Side-chain substitutions in a minibinder against a DOMON domain-containing protein

The target was a DOMON domain-containing protein from Gemmatimonas groenlandica.

Target sequence: MPAATPAAPAADSGAVLALDGEGLRVFLQPSGAARLIAFGDARSVVVATVTRLRGGIQPEIAENLECRATVATWPTSGLQLWFTSDSADSAARFIGWSLGGRAPTDSTMPKLTTPSGIGLGSTRAALDSVYVARVARSSLGVEFSAGGLAGILATARPDAPIQNLWAGQVCLAR

Starting binder sequence: MRLTPRERQERIDIMGFIARYYPEAHERFYRRHRRAANREEFLLAVFADMEAAGLIEIDGDGEITLNFR

Structure prediction before any mutation:
């Protein structure tokens, strides 16, 4: 017969936000219970969830009329979430995320990575250890695709770092 | 039994997470299955083993929930 008092360390006392090729993934700590914030989810839910997991820091939200998208940006990390930009009568949907190539400005914040630790600054060798990556030169540079992830490597060498990383539909000037 | 490319990648990602956050569990299950013939056989065996041990659940839709307490 379980005692009521020792039954409940809170399952959601912490969480890890991770990058995913089909959205973002949240792992609750200490249990490790996982949820996918999937492309197609409503903007209000996605922004609220990510804001909470990023310490309550509100993003800067702006319309990009050329890309027909709304973009939420967390400036200190460079994380951008991309949403459909419909009329005011339509709920916007999560369609992509991107990380820029700049170093984090706050070293106390955890780096955003995939569950396995792939993020900005990871080498091509590290990427290849967890993904089957295809790499080719494009108008953006040394571009890779790996599962649902895409990005830019500094060079094609095994020790070259990832400079940009994204997934889903992200409007890039090509 | 075979995994789709998406299911395989999800399991690789989850194993990477377990290696980072639950290293003793990772070492235990990795060692028991290191002789698998390939990555897919390894992933199938390790995830079945963890499920039998109650450390994960895989529901009818294929969603994986970790339960490392």
């Amino acid at each position: 017969m379980p005692a009521a008092t020792p039954a409940a360390p809170a399952a959601d006392s912490g969480a890890v936000l991770a990058l995913d090729g089909e959205g973002l993934r949240v792992f609750l700590q200490p249990s490790g219970a996982a949820r996918l914030i999937a492309f197609g989810d409503a903007r209000s839910v996605v922004v609220a969830t990510v804001t909470r997991l990023r310490g309550g820091i509100q993003p800067e939200i702006a319309e990009n009329l050329e890309c027909r998208a709304t973009v939420a940006t967390w400036p200190t990390s460079g994380l951008q979430l991309w949403f459909t930009s419909d009329s005011a009568d339509s709920a916007a949907r999560f369609i992509g995320w991107s990380l820029g190539g700049r170093a984090p400005t706050d070293s106390t914040m955890p780096k955003l990575t995939t569950p396995s630790g792939i993020g900005l600054g990871s080498t091509r060798a590290a990427l290849d250890s967890v993904y089957v990556a295809r790499v080719a030169r494009s108008s953006l540079g040394v571009e890779f695709s790996a599962g649902g992830l895409a990005g830019i490597l500094a060079t094609a060498r095994p020790d070259a770092p990832i400079q940009n990383l994204w997934a889903g539909q992200v409007c890039l000037a090509r | 039994m075979r995994l789709t490319p998406r299911e395989r990648q999800e399991r690789i990602d989850i194993m990477g997470f377990i290696a980072r956050y639950y290293p003793e569990a990772h070492e235990r299950f990795y060692r028991r299955h290191r002789r698998a013939a390939n990555r897919e056989e390894f992933l199938l065996a390790v995830f079945a083993d963890m499920e039998a041990a109650g450390l994960i659940e895989i529901d009818g839709d294929g969603e994986i929930t970790l339960n490392f307490r």

All structures and binding effects described here were computed, and would need to be confirmed by experiment.

The first round tested F17Y+Y21H in the binder's first helix. F17 had packed against target V16, F27 and P115, and Y21 against V16. The variant was predicted to bind much better and became the baseline. Y17 kept the ring's packing and the backbone hydrogen bond to P115 while adding a hydrogen bond to target Q29, whereas H21 only grazed V16 and Q29. The added hydroxyl may explain the gain, although neither substitution was tested alone.

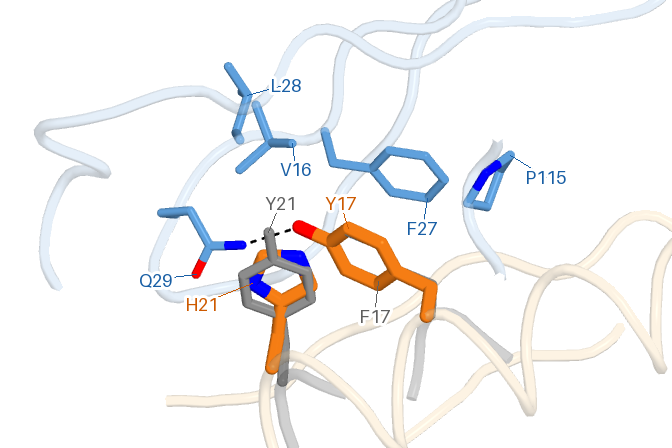
F17Y+Y21H beside target V16, F27, Q29 and P115, with old side chains in gray, new ones in orange and target residues in blue. Throughout, dashed lines are the polar contacts of just the one model drawn; only those that persist from model to model count as bonds in the text.

Round two combined Q9Y+Y17V in the same helix. Q9 had hydrogen-bonded to the backbone of target V130 and packed against Y131, while Y17 lay against V16, F27 and P115. The pair was predicted to be very harmful, and no reliable binding mode emerged. Valine probably could not fill the ring's place, though losing the glutamine's hydrogen bond may also have mattered.

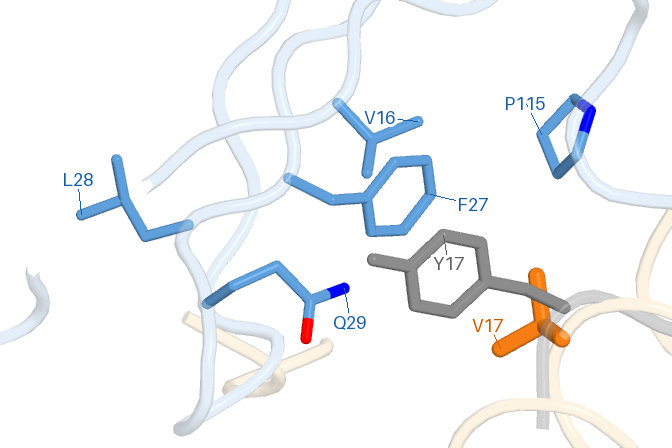
Y17V, overlaid on the baseline pose, with target V16, F27, Q29 and P115.

Next came G16R+L66M. Binder G16, in the first helix, had only brushed target P115 and S116, and L66, in the second strand, rested on target G32. Much worse binding was predicted, without a dependable pose. Arginine may have needed more room than the glycine site offered, but methionine's share of the loss was unknown.

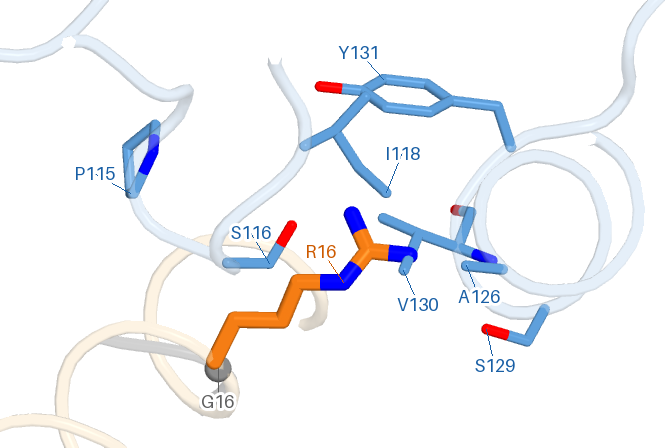
G16R, superimposed on the baseline pose, near target P115, S116, V130 and Y131.

In round four, I12F+L66H replaced the binder's aliphatic contacts with target V130 and G32, respectively. This variant was also predicted to bind far worse and could not be placed with confidence. Either ring might have fitted poorly where a branched side chain had sat.

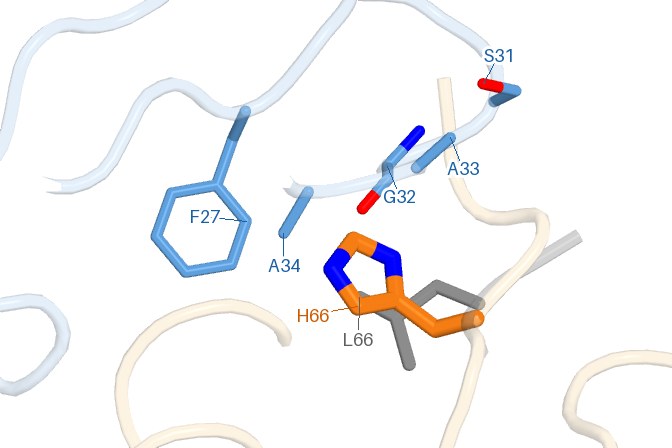
L66H, overlaid on the baseline pose, beside target F27, G32 and A33.

Round five introduced I12L+F68L. Binder I12 had packed against target V130, and F68, in the terminal loop, had both packed against target S31 and shared a backbone hydrogen bond with it. The predicted effect was strongly harmful. L68 kept the hydrogen bond but not the packing, L12 scarcely reached V130, and binder Y22 lost its contacts with target P30 and G32. Leucine seemingly matched neither of the original shapes.

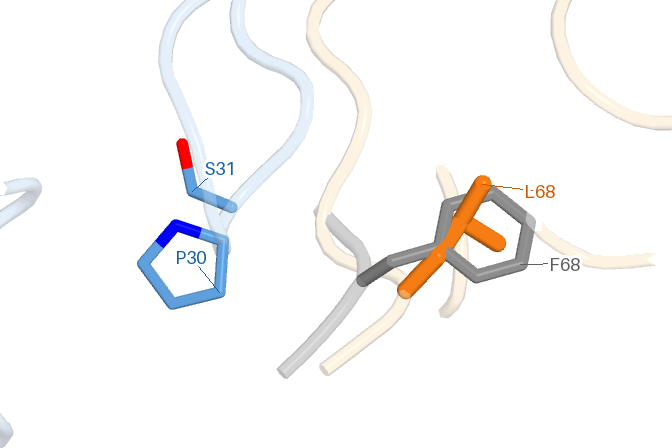
F68L with target P30 and S31.

H21I+N67H followed, at two peripheral positions. Binder H21 had lightly touched target V16 and Q29, and loop residue N67 had skimmed S31. The variant was predicted to bind much worse, with no trustworthy pose. Such faint contacts did not explain so large a loss.

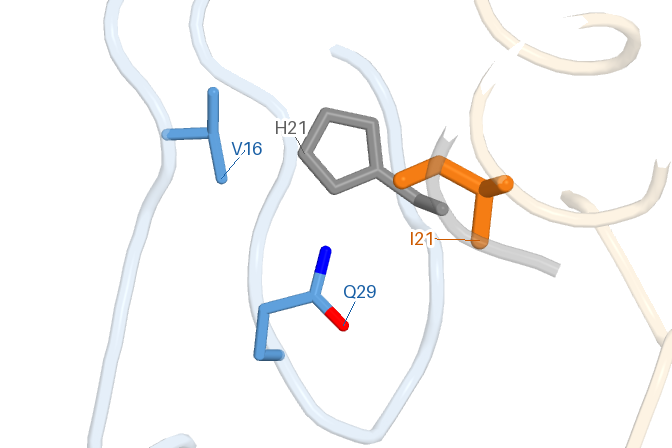
H21I near target V16 and Q29.

Round seven reversed two charges with E24R+E40R, in the binder's second and third helices. Neither glutamate had been in steady contact with the target. The pair was predicted to be helpful and was carried into the baseline. In a shifted pose, R40 hydrogen-bonded to the backbone of target D128 and Y131 and packed against V130, Y131 and V132. Binder R6 gained a salt bridge to target D20, while Y17 lost its packing on P115. Since R24 still made no stable contact, R40 was the likelier contributor: arginine can donate hydrogen bonds to backbone carbonyls, which a charged glutamate cannot.

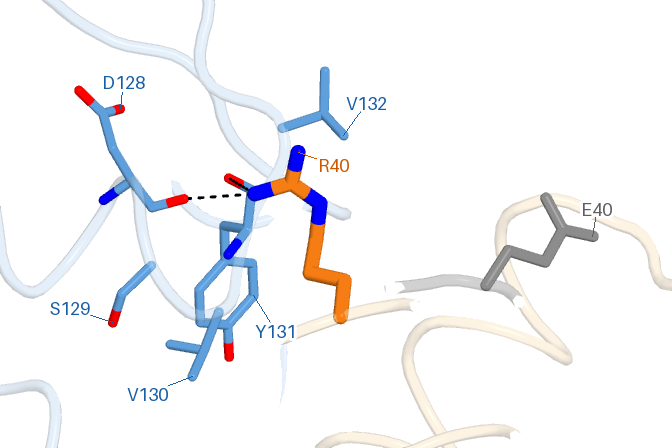
E40R with target D128, V130, Y131 and V132, the old binder overlaid on the new pose.

Round eight tested E10R+D13E in the first helix. Binder E10 had formed a salt bridge with target R25, while D13 packed against P115 and hydrogen-bonded to Y131, close to the like-charged target D20. Worse binding was predicted. The pose shifted, and R10 paired with D20 but faced the positive R25, while binder R6 lost its own bridge to D20. E13 kept the bond to Y131 but left P115 and remained near D20. The variant appeared to have given up useful charge pairs without relieving the repulsion.

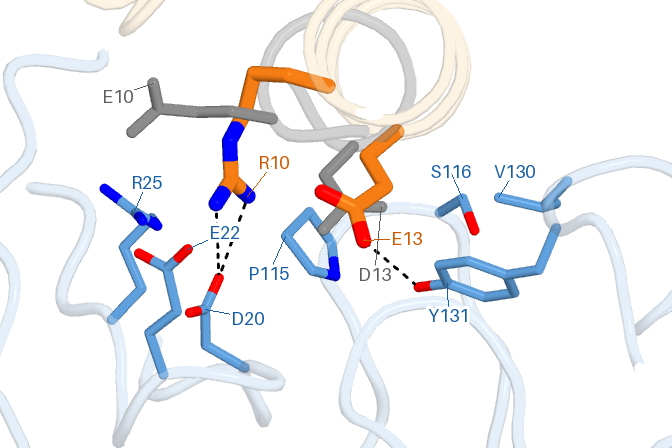
E10R+D13E among target D20, E22, R25, P115 and Y131.

The ninth round paired R20M+I64V. Binder R20, in the first helix, had hydrogen-bonded to target T113 and the P115 backbone. I64, in the second strand, had packed against target A34 and bonded to it through the backbone. Together they were predicted to be highly harmful, leaving the pose uncertain. Methionine could not reproduce arginine's hydrogen bonds, and the shorter valine may have loosened the strand's packing.

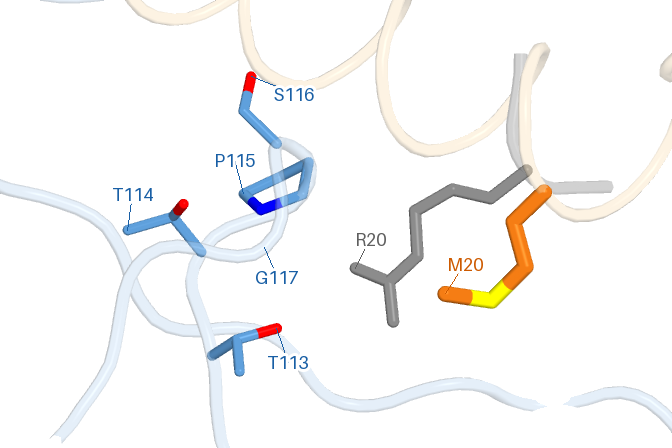
R20M, superimposed on the baseline pose, beside target T113, P115 and S116.

G16Y was then tested alone, at the binder glycine that lay just within reach of target P115 and S116. It was predicted to bind far worse. The tyrosine packed against target S116 and V130, but the pose moved and binder R6 lost its contacts with D20 and E22. As with G16R, bulk here probably kept the helix from settling, so additional packing brought no net benefit.

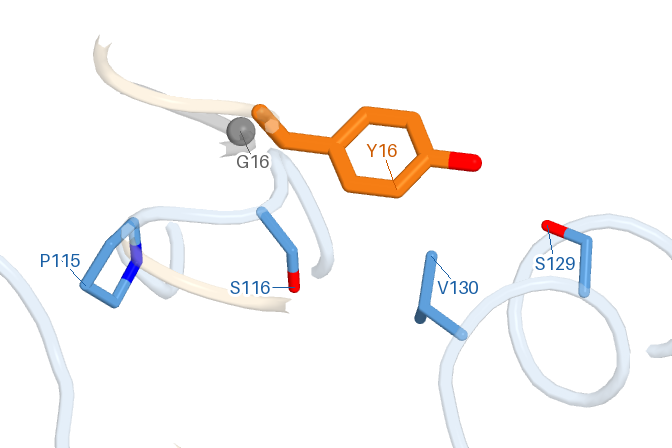
G16Y with target P115, S116 and V130.

Round eleven applied D13V+Y22H. Binder D13 had contacted target P115 and Y131 near D20, and Y22, in the loop after the first helix, had hydrogen-bonded to target Q29. The prediction was for much worse binding, and no pose was convincing. Valine removed a charge near D20, but the likely loss of hydrogen bonds to Y131 and Q29 may have outweighed that relief.

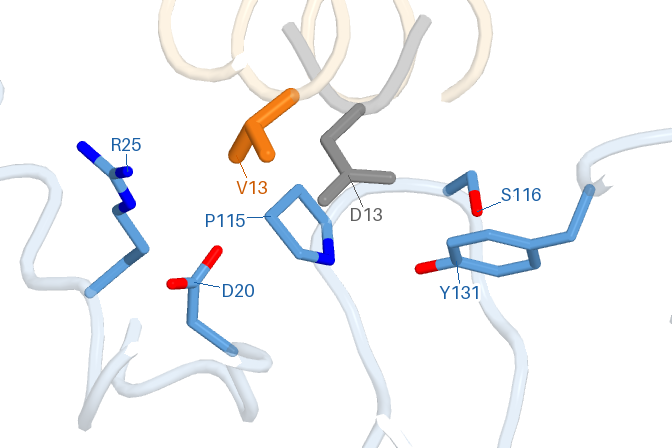
D13V near target D20, P115 and Y131.

L43V+L66A shortened two binder leucines. L43, in the third helix, had grazed target V130, while L66 packed against F27 and G32 and formed a backbone hydrogen bond with G32. The pair was predicted to be harmful. V43 made no steady contact, and A66 retained only the packing on G32. Binder I14 also left F27, suggesting that poorer coverage of this aromatic ring outweighed the contacts gained elsewhere.

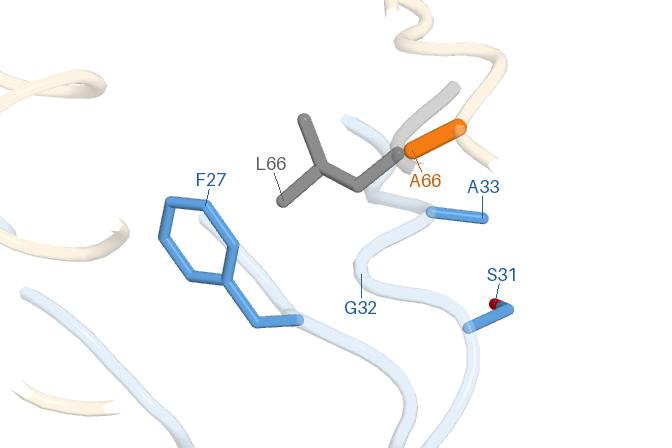
L66A beside target F27 and G32.

Round thirteen made two conservative substitutions, Y22F+E63D. Binder Y22 had been bonded to target Q29, and E63, in the second strand, had lightly contacted target R35. The variant was predicted to bind much worse and lacked a reliable pose. Both replacements tried for Y22 removed its hydroxyl, which suggested a role for that group, although the shorter reach of D63 could also have contributed.

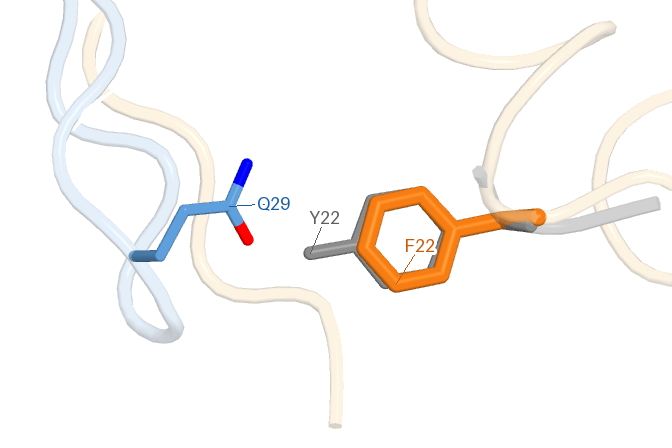
Y22F with target Q29.

F42R changed a residue in the binder's third helix that had no steady contact with the target. It was predicted to be helpful and joined the baseline. R42 made no lasting contact either, so the interface did not explain the gain. An indirect effect on the helix or on overall charge was possible.

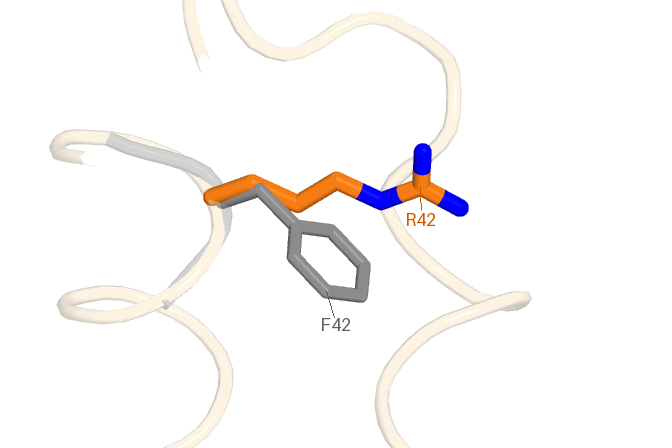
F42R, with no target residue close enough to be drawn.

Round fifteen combined G16L+R39A. Binder G16 had sat at the edge of target P115 and S116, and R39, in the third helix, had packed against target S129. Far worse binding was predicted, with no well-defined pose. Crowding at position 16 again offered a plausible reason, possibly compounded by the loss of the arginine's packing.

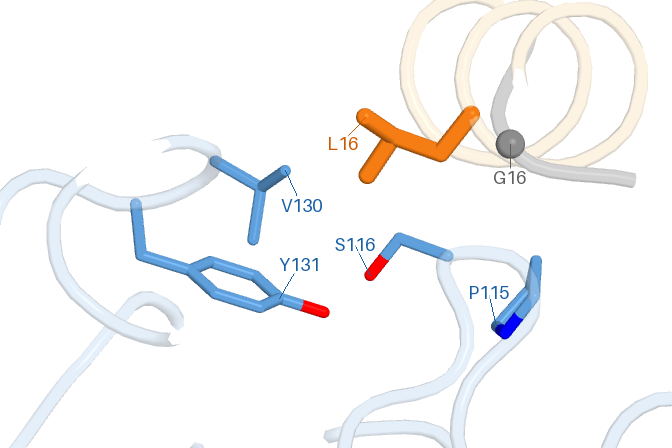
G16L near target P115, S116, V130 and Y131.

The best design thus carried F17Y+Y21H+E24R+E40R+F42R. It had a confidently modelled interface and was predicted to bind much better than the starting binder.

Final binder sequence: MRLTPRERQERIDIMGYIARHYPRAHERFYRRHRRAANRRERLLAVFADMEAAGLIEIDGDGEITLNFR

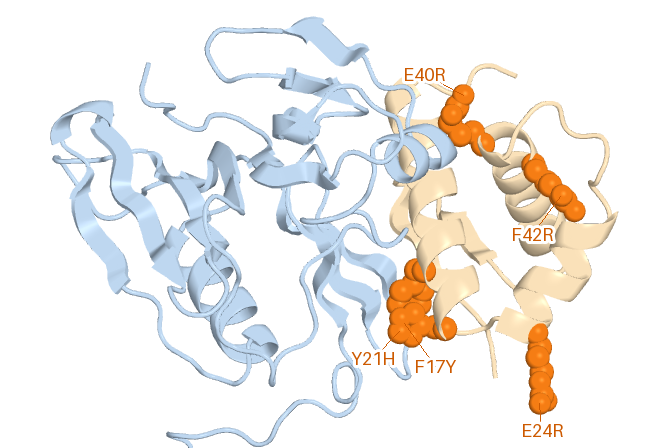
The whole final complex, with the target in pale blue, the binder in pale orange and side chains that differ from the start as orange spheres.

For this target, the predictions favored a closely fitting first helix, with glycine at binder position 16, tyrosine at 17 against target V16 and F27, and isoleucine at 12 against V130. Polar support came from binder Q9, D13, R20 and Y22, bonded to target V130, Y131, T113 and Q29, respectively, and from salt bridges joining binder R6 to target D20 and E22 and binder E10 to target R25. On one flank, the favored designs had arginine at 40 reaching the target backbone at D128 and Y131. On the other, binder I64 and L66 paired with target A34 and G32, with the leucine also covering F27. Away from the interface, arginine was preferred to phenylalanine at 42.

The predictions argued most directly against bulk at binder position 16. They also disfavored variants that lost the ring at 17, reversed the charge at 10, removed hydrogen-bonding groups at 13, 20 or 22, or reshaped the side chains at 12 and 66, although these preferences all rested on paired substitutions.